The starting design was a nanobody (VHH) of 113 residues, sitting against strands and neighbouring loop and helix residues of its target, ribonuclease P protein component 1 from Candidatus Micrarchaeota. All structures and effects on binding described here were computed, and none was measured in a laboratory.

Target sequence: MLHELIGLYAKVIDCKDGSQIGIEGRVINETKNLLYLRHDSKTRKVVKKISKFRFSHDGDSFVVDGVEINFRPYERTEKALKFYKRRKLNK

Starting nanobody: QVQLVESGGGLVQPGRSLRLSCAASGYDISGDAVAWYRQAPGKQRELVASISSGGSTGYADSVKGRFTISRDNGKNTVYLQMNSLKPEDTAVYYCNVFDPDYWGQGTQVTVSS

Computed backbone of the complex, before any changes:
């Protein structure tokens, strides 16, 4: 639960910067403002707060506005748990 | 029923232009990002152009300066203007709404002398 974004597959499904739309990959790292997505041996940085993401794991998926995850990784443990509960109720 | 219908494909000579349309029905695409993908025989499908819900655009390097994506939300339609076409642009072109993940059936573009 501590690193729930790390290891998820992510796709940028909308973004204020049109050039970032469609960027996808496995989340391998994260800062307060960025997700690092690995795809085809390349790592791409995506700005969280201007993006909408679809995250996938084991056949399940959920959509997140990047502003909802615009926090440092160590803060995410508490916020990710609350966020996870919301998505389970919508499933 | 949601449908995305691509049109405007065809056979053209190198250097010519085509305009593709992606008309949506049963779903209002104005709040979503939309993209054009293409797939040539024996190759993986690749992103060609994208347009955000707010109108910001992005392009694959191979088409920058030649292709222009646009949207007309009043007609629930997205366009791809393809100028200076090359044989390597030959592919089936697909329209995609990213969320919910809807795809059209595709339209064939063939660039051949």

Numbering runs sequentially along each chain, without an antibody scheme. In the nanobody's CDR1 loop, Ala33 rested on target Asp14 and Ile21. Three CDR2 serines made hydrogen bonds: Ser53 to target Asp14, Ser50 to the backbone of target Gly18, and Ser56 to the backbones of target Lys16 and Gly18. In CDR3, Phe98 and Asp99 both leaned on target Ile13. Each design added mutations to the parent sequence, meaning the best one so far.

The first design combined Asp99Glu and Asp101Pro in CDR3 and was predicted to be advantageous. Glu99 kept the contact with target Ile13, added one with Val63 and formed a salt bridge with Arg54. Position 101 only grazed that arginine before and after. Glutamate's extra methylene plausibly supplied useful reach, although the two mutations were not separated. Both entered the parent sequence.

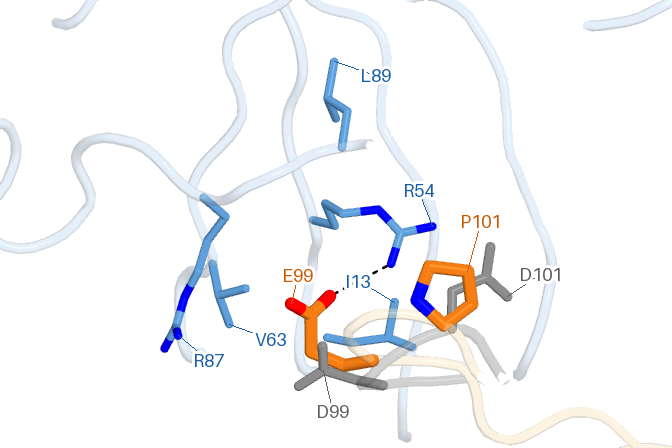
Asp99Glu and Asp101Pro near target Ile13, Arg54 and Val63, with old side chains gray, new ones orange and target residues blue. Each close-up shows one of several predicted models, with close polar atoms joined by dashes; the text follows the consensus of the predictions, so the two can differ.

Phe98Leu, made alone, was also predicted to be advantageous and was carried forward. The phenylalanine had lain across target Lys11, Ile13, Ile21 and Gly22. Leucine retained just the two isoleucines, along with a backbone hydrogen bond to target Arg54. A smaller aliphatic side chain may fit this hydrophobic patch more comfortably than a flat ring.

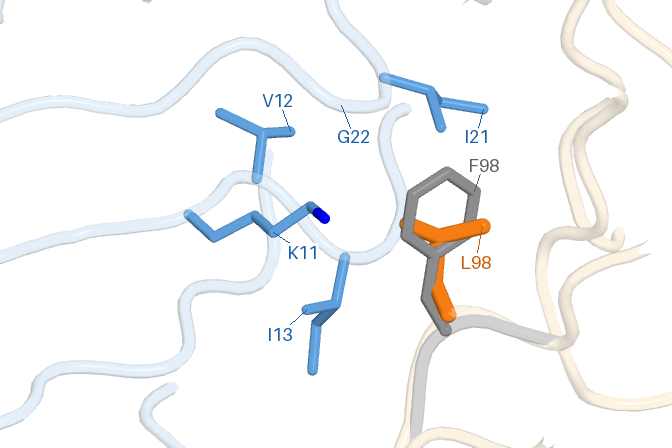
Phe98Leu beside target Lys11, Ile13, Ile21 and Gly22.

Pairing Ser53Asn with Pro100Thr was predicted to be severely damaging. In the parent sequence, Ser53 hydrogen-bonded to target Asp14 through both side chain and backbone, and the Pro100 backbone bonded to target Arg54. The variant could not be placed reliably, so there were no new contacts to show which mutation mattered.

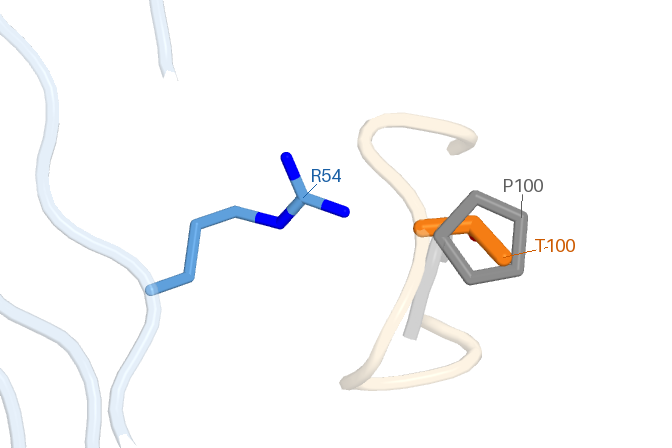
Pro100Thr next to target Arg54.

Ser56Ala and Thr57Leu in CDR2 were predicted to be tolerated, with no clear change, and the parent sequence stayed. Alanine gave up the serine's hydrogen bonds to target Lys16 and Gly18, while position 57 still only brushed target Gly18 and Ser19. Those bonds seemed dispensable, at least alongside Leu57.

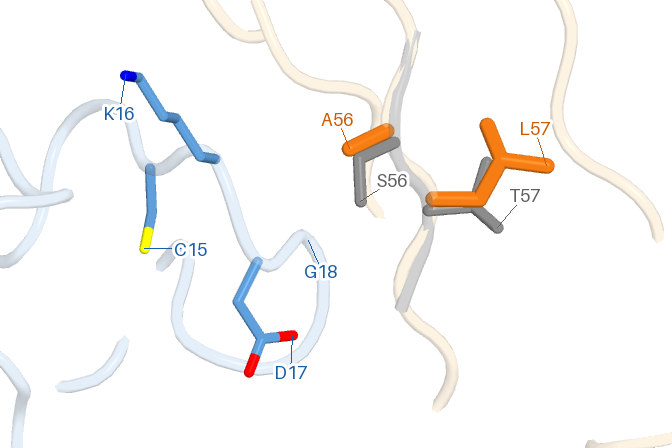
Ser56Ala and Thr57Leu along target Cys15 to Gly18.

For Asp32Ser with Ser52Tyr, the predicted effect was strongly damaging. Position 32 lost its faint contact with target Asp14. Where Ser52 had skimmed the surface, tyrosine pressed against target Asp14, Cys15 and Lys16, and nanobody Leu47 now met target Gly22. However, the hydrogen bonds from Ser53 to target Asp14 and from Pro100 to target Arg54 disappeared. The ring may have gained its contacts by displacing more useful ones.

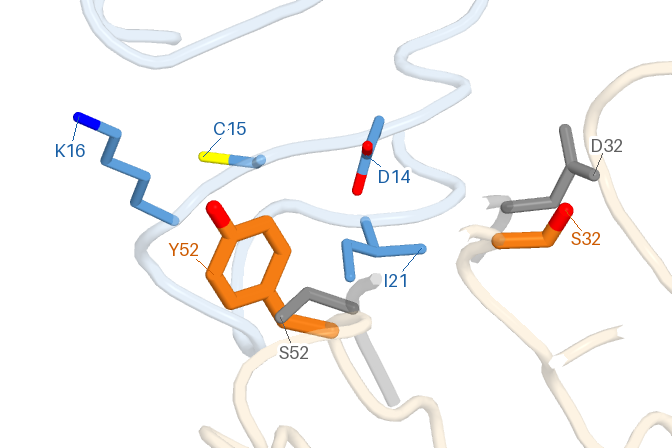
Ser52Tyr and Asp32Ser with target Asp14, Cys15, Lys16 and Ile21.

A design carrying Ala33Asn and Ser50Phe was predicted to be highly damaging. Both original residues sat against target Ile21, and the serine also bonded to the backbone of target Gly18. No dependable binding arrangement emerged for the variant, perhaps because the larger side chains lacked room.

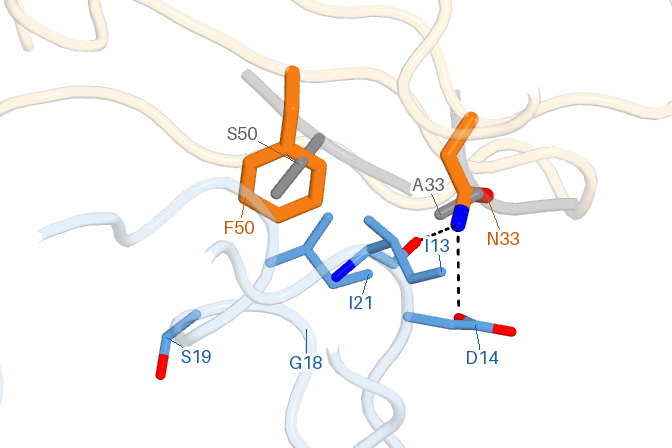
Ala33Asn and Ser50Phe near target Asp14, Gly18 and Ile21.

Thr57Gly plus Pro101Ile was tolerated in the prediction, roughly level with the parent sequence, and was not kept. Position 57 remained at the fringe of target Gly18 and Ser19. Isoleucine made fuller contact with target Arg54 than proline had, but Pro100 lost its backbone bond to that arginine, so gain and loss may have cancelled.

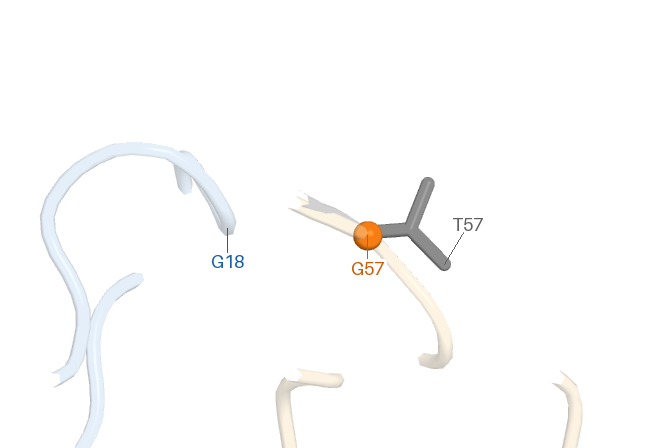
Thr57Gly beside target Gly18.

Ser50Arg together with Pro100Asn was predicted to be severely damaging. Arginine preserved the serine's contacts and added packing and a hydrogen bond at target Ser19. Meanwhile, Asn100 and Leu98 lost the backbone bonds to target Arg54, and Glu99 picked one up while leaving target Val63. A hydrogen bond from framework Tyr37 to target Lys11 also vanished. The local gain apparently could not offset a rearranged CDR3.

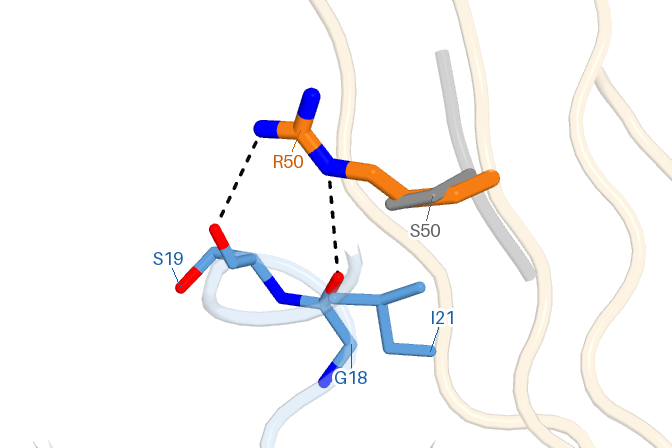
Ser50Arg with target Gly18, Ser19 and Ile21.

On its own, Ala33Ile was predicted to be very damaging. Alanine's methyl group had nestled against target Asp14 and Ile21, whereas the isoleucine variant had no trustworthy placement. This single mutation suggested a space too tight for a larger, branched side chain.

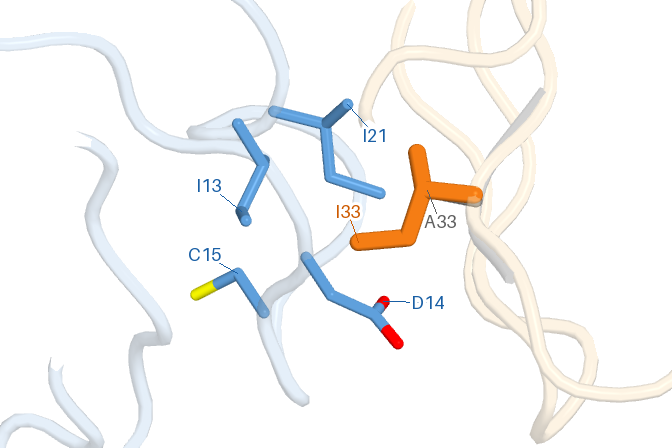
Ala33Ile laid onto the parent's pose, near target Ile13, Asp14, Cys15 and Ile21.

Two CDR1 mutations, Asp28Thr and Asp32Tyr, were predicted to be advantageous, and both joined the parent sequence. Neither new residue touched the target consistently, and of the old pair only Asp32 had grazed it, at Asp14. Elsewhere, Glu99 switched its salt bridge from target Arg54 to target Lys52. Removing negative charge near target Asp14 might have helped, but the contacts did not explain the gain.

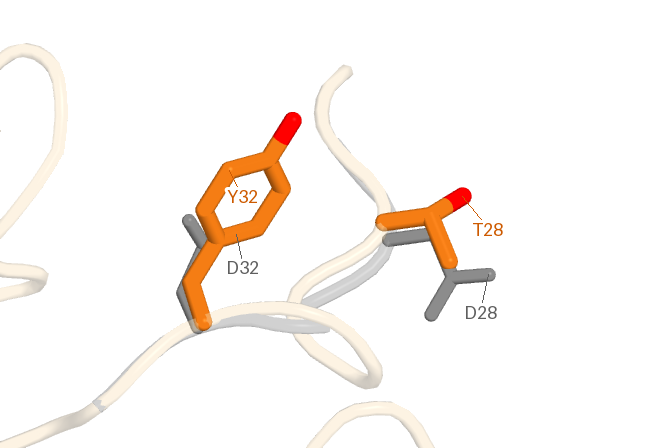
Asp32Tyr and Asp28Thr, with no target residue close enough to draw.

Gly58Asn came out as strongly damaging in the prediction. Glycine had made only glancing contact with target Gly18 and Ser19, and asparagine settled against both. The extra contact did not account for the loss, though the close approach or the local backbone shape may call for a residue without a side chain.

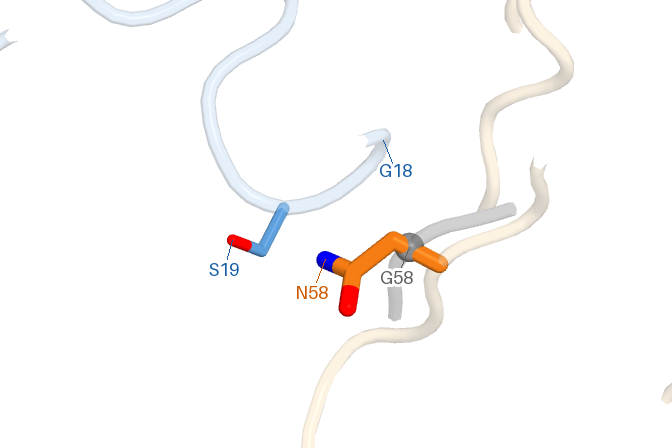
Gly58Asn next to target Gly18 and Ser19.

Combining Ser50Trp and Ser52Lys was predicted to be highly damaging. Both serines had lain by target Ile21, with Ser50 also bonding to target Gly18. The variant's position on the target was uncertain, which would fit crowding by either of the much larger replacements.

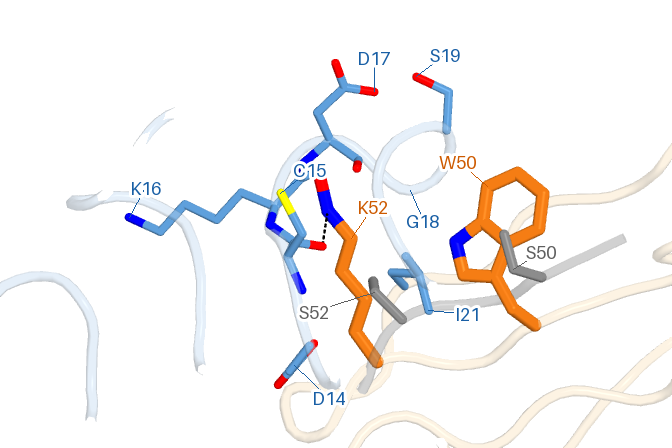
Ser50Trp and Ser52Lys with target Asp14 to Ser19 and Ile21.

Gly58Asn returned alongside Val34Met, and the pair was predicted to be strongly damaging. Position 34 made no lasting target contact in either form. Asn58 again lay against target Gly18 and Ser19, and Ser56 lost its bond to target Lys16. Gly58Asn alone had already caused a large drop, and methionine did not rescue it.

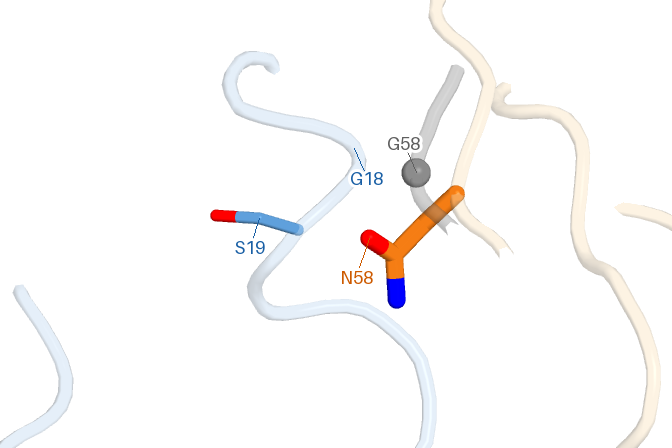
Gly58Asn in the double mutant, beside target Gly18 and Ser19.

The prediction for Ser56Thr with Pro101Gln was damaging. Threonine kept the serine's hydrogen bonds and added contact with target Lys16. Glutamine hydrogen-bonded to target Arg54, against which Pro101 now rested in the parent sequence. Pro100 lost its backbone bond to that arginine, and the Glu99 salt bridge moved back to it from target Lys52. Losing proline may have loosened CDR3, though neither mutation was tested alone.

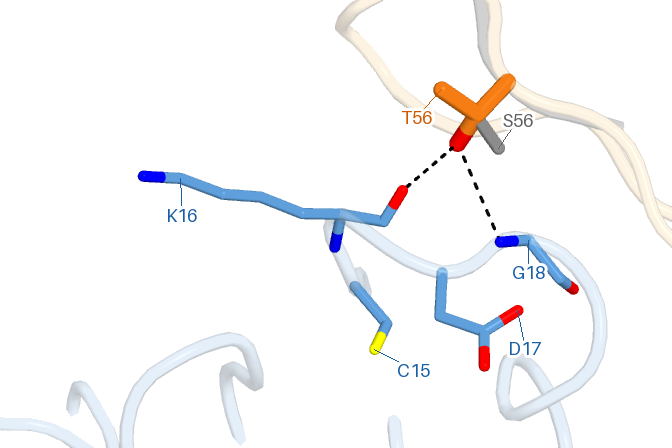
Ser56Thr along target Cys15 to Gly18.

Ala33Tyr and Pro100Trp were together predicted to be severely damaging. Large aromatics replaced the alanine facing target Asp14 and Ile21 and the proline bonded to target Arg54, and no convincing complex resulted. Either could have been responsible, since earlier designs altering each position had also fared badly.

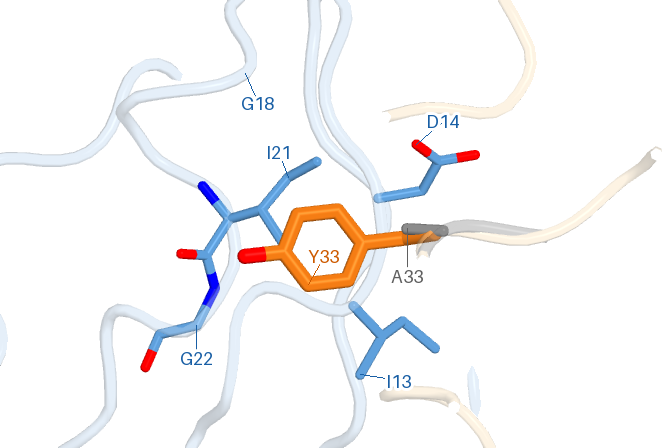
Ala33Tyr laid onto the parent's pose, near target Ile13, Asp14 and Ile21.

The single mutation Glu99Met was predicted to be very damaging. Glutamate had lain along target Ile13 and Val63 while pairing with target Lys52, but the methionine variant could not be positioned with confidence. Methionine offers similar reach without a charge, which suggested that the carboxylate mattered.

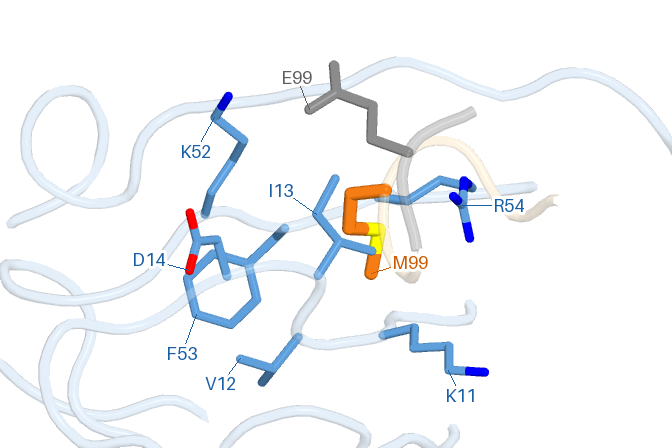
Glu99Met laid onto the parent's pose, near target Ile13, Lys52 and Arg54.

With Ser52Asp and Leu98Met, the predicted outcome was highly damaging. Asp52 pressed more closely on target Ile21 than serine had, while Met98 traded that isoleucine for target Lys11. The nanobody shifted, breaking the Ser53 bonds to target Asp14 and taking Glu99 off target Val63. Repulsion between the new aspartate and target Asp14 was one possible cause, altered packing at position 98 another.

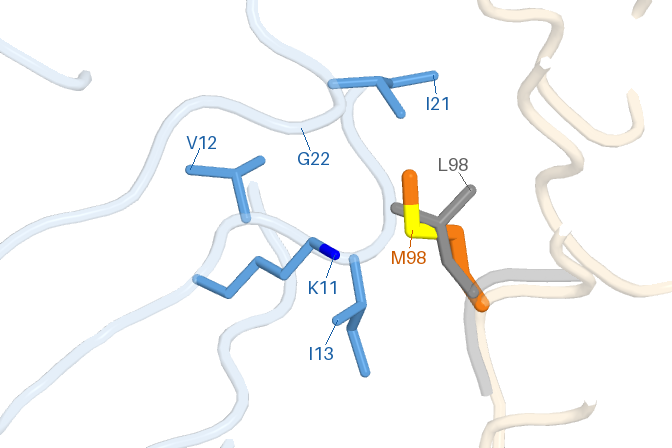
Leu98Met beside target Lys11, Ile13 and Ile21.

Ser53Val paired with Pro101Ser was predicted to be damaging. Valine kept the backbone bond to target Asp14 but replaced the hydroxyl's hydrogen bond with nonpolar contact, a poor match for a carboxylate. Ser101 scarcely reached target Arg54, Pro100 lost its bond there, and Glu99 again swapped target Lys52 for Arg54. Either site could have contributed.

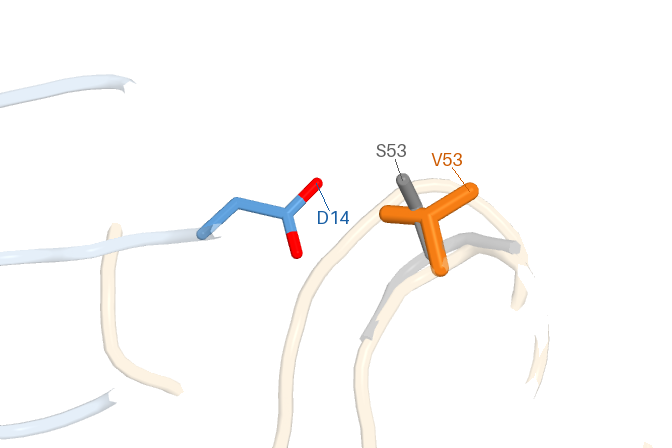
Ser53Val next to target Asp14.

The best design overall carried Asp28Thr, Asp32Tyr, Phe98Leu, Asp99Glu and Asp101Pro. Together these were predicted to be greatly advantageous over the start, with a confidently modelled interface.

Final nanobody: QVQLVESGGGLVQPGRSLRLSCAASGYTISGYAVAWYRQAPGKQRELVASISSGGSTGYADSVKGRFTISRDNGKNTVYLQMNSLKPEDTAVYYCNVLEPPYWGQGTQVTVSS

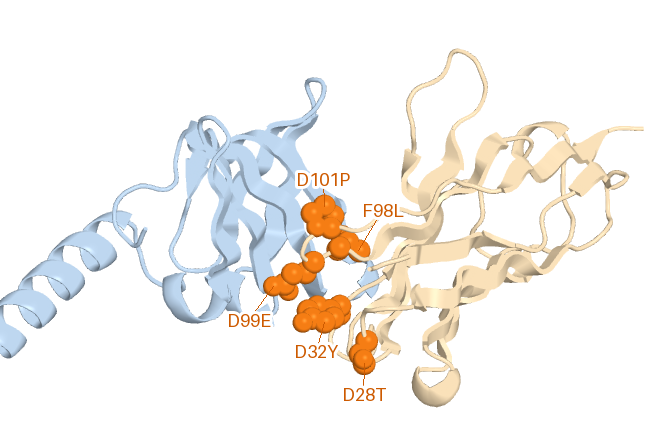
The final complex, with the target pale blue, the nanobody pale orange and side chains that differ from the start as orange spheres.

Against this target, the predictions favored a CDR3 with leucine at 98 on target Ile13 and Ile21, and glutamate at 99, long enough to reach target Val63 and charged to pair with target Lys52 or Arg54. They also favored prolines at 100 and 101 beside target Arg54, although those positions changed only in paired mutations and a design with Ile101 was tolerated. Framework Tyr37 added a hydrogen bond to target Lys11, and the neutral pair Thr28 and Tyr32 was preferred to two aspartates.

Along target Asp14 to Ile21, the predictions favored small nanobody residues: alanine at 33, glycine at 58 and serines at 50, 52 and 53, with the hydroxyls of 50 and 53 bonding to target Gly18 and Asp14 respectively. Positions 56 and 57 appeared more forgiving. The changes to avoid were removing the charge at 99 and adding bulk at 33, 50, 52, 53 or 58, even where a larger side chain made more contact.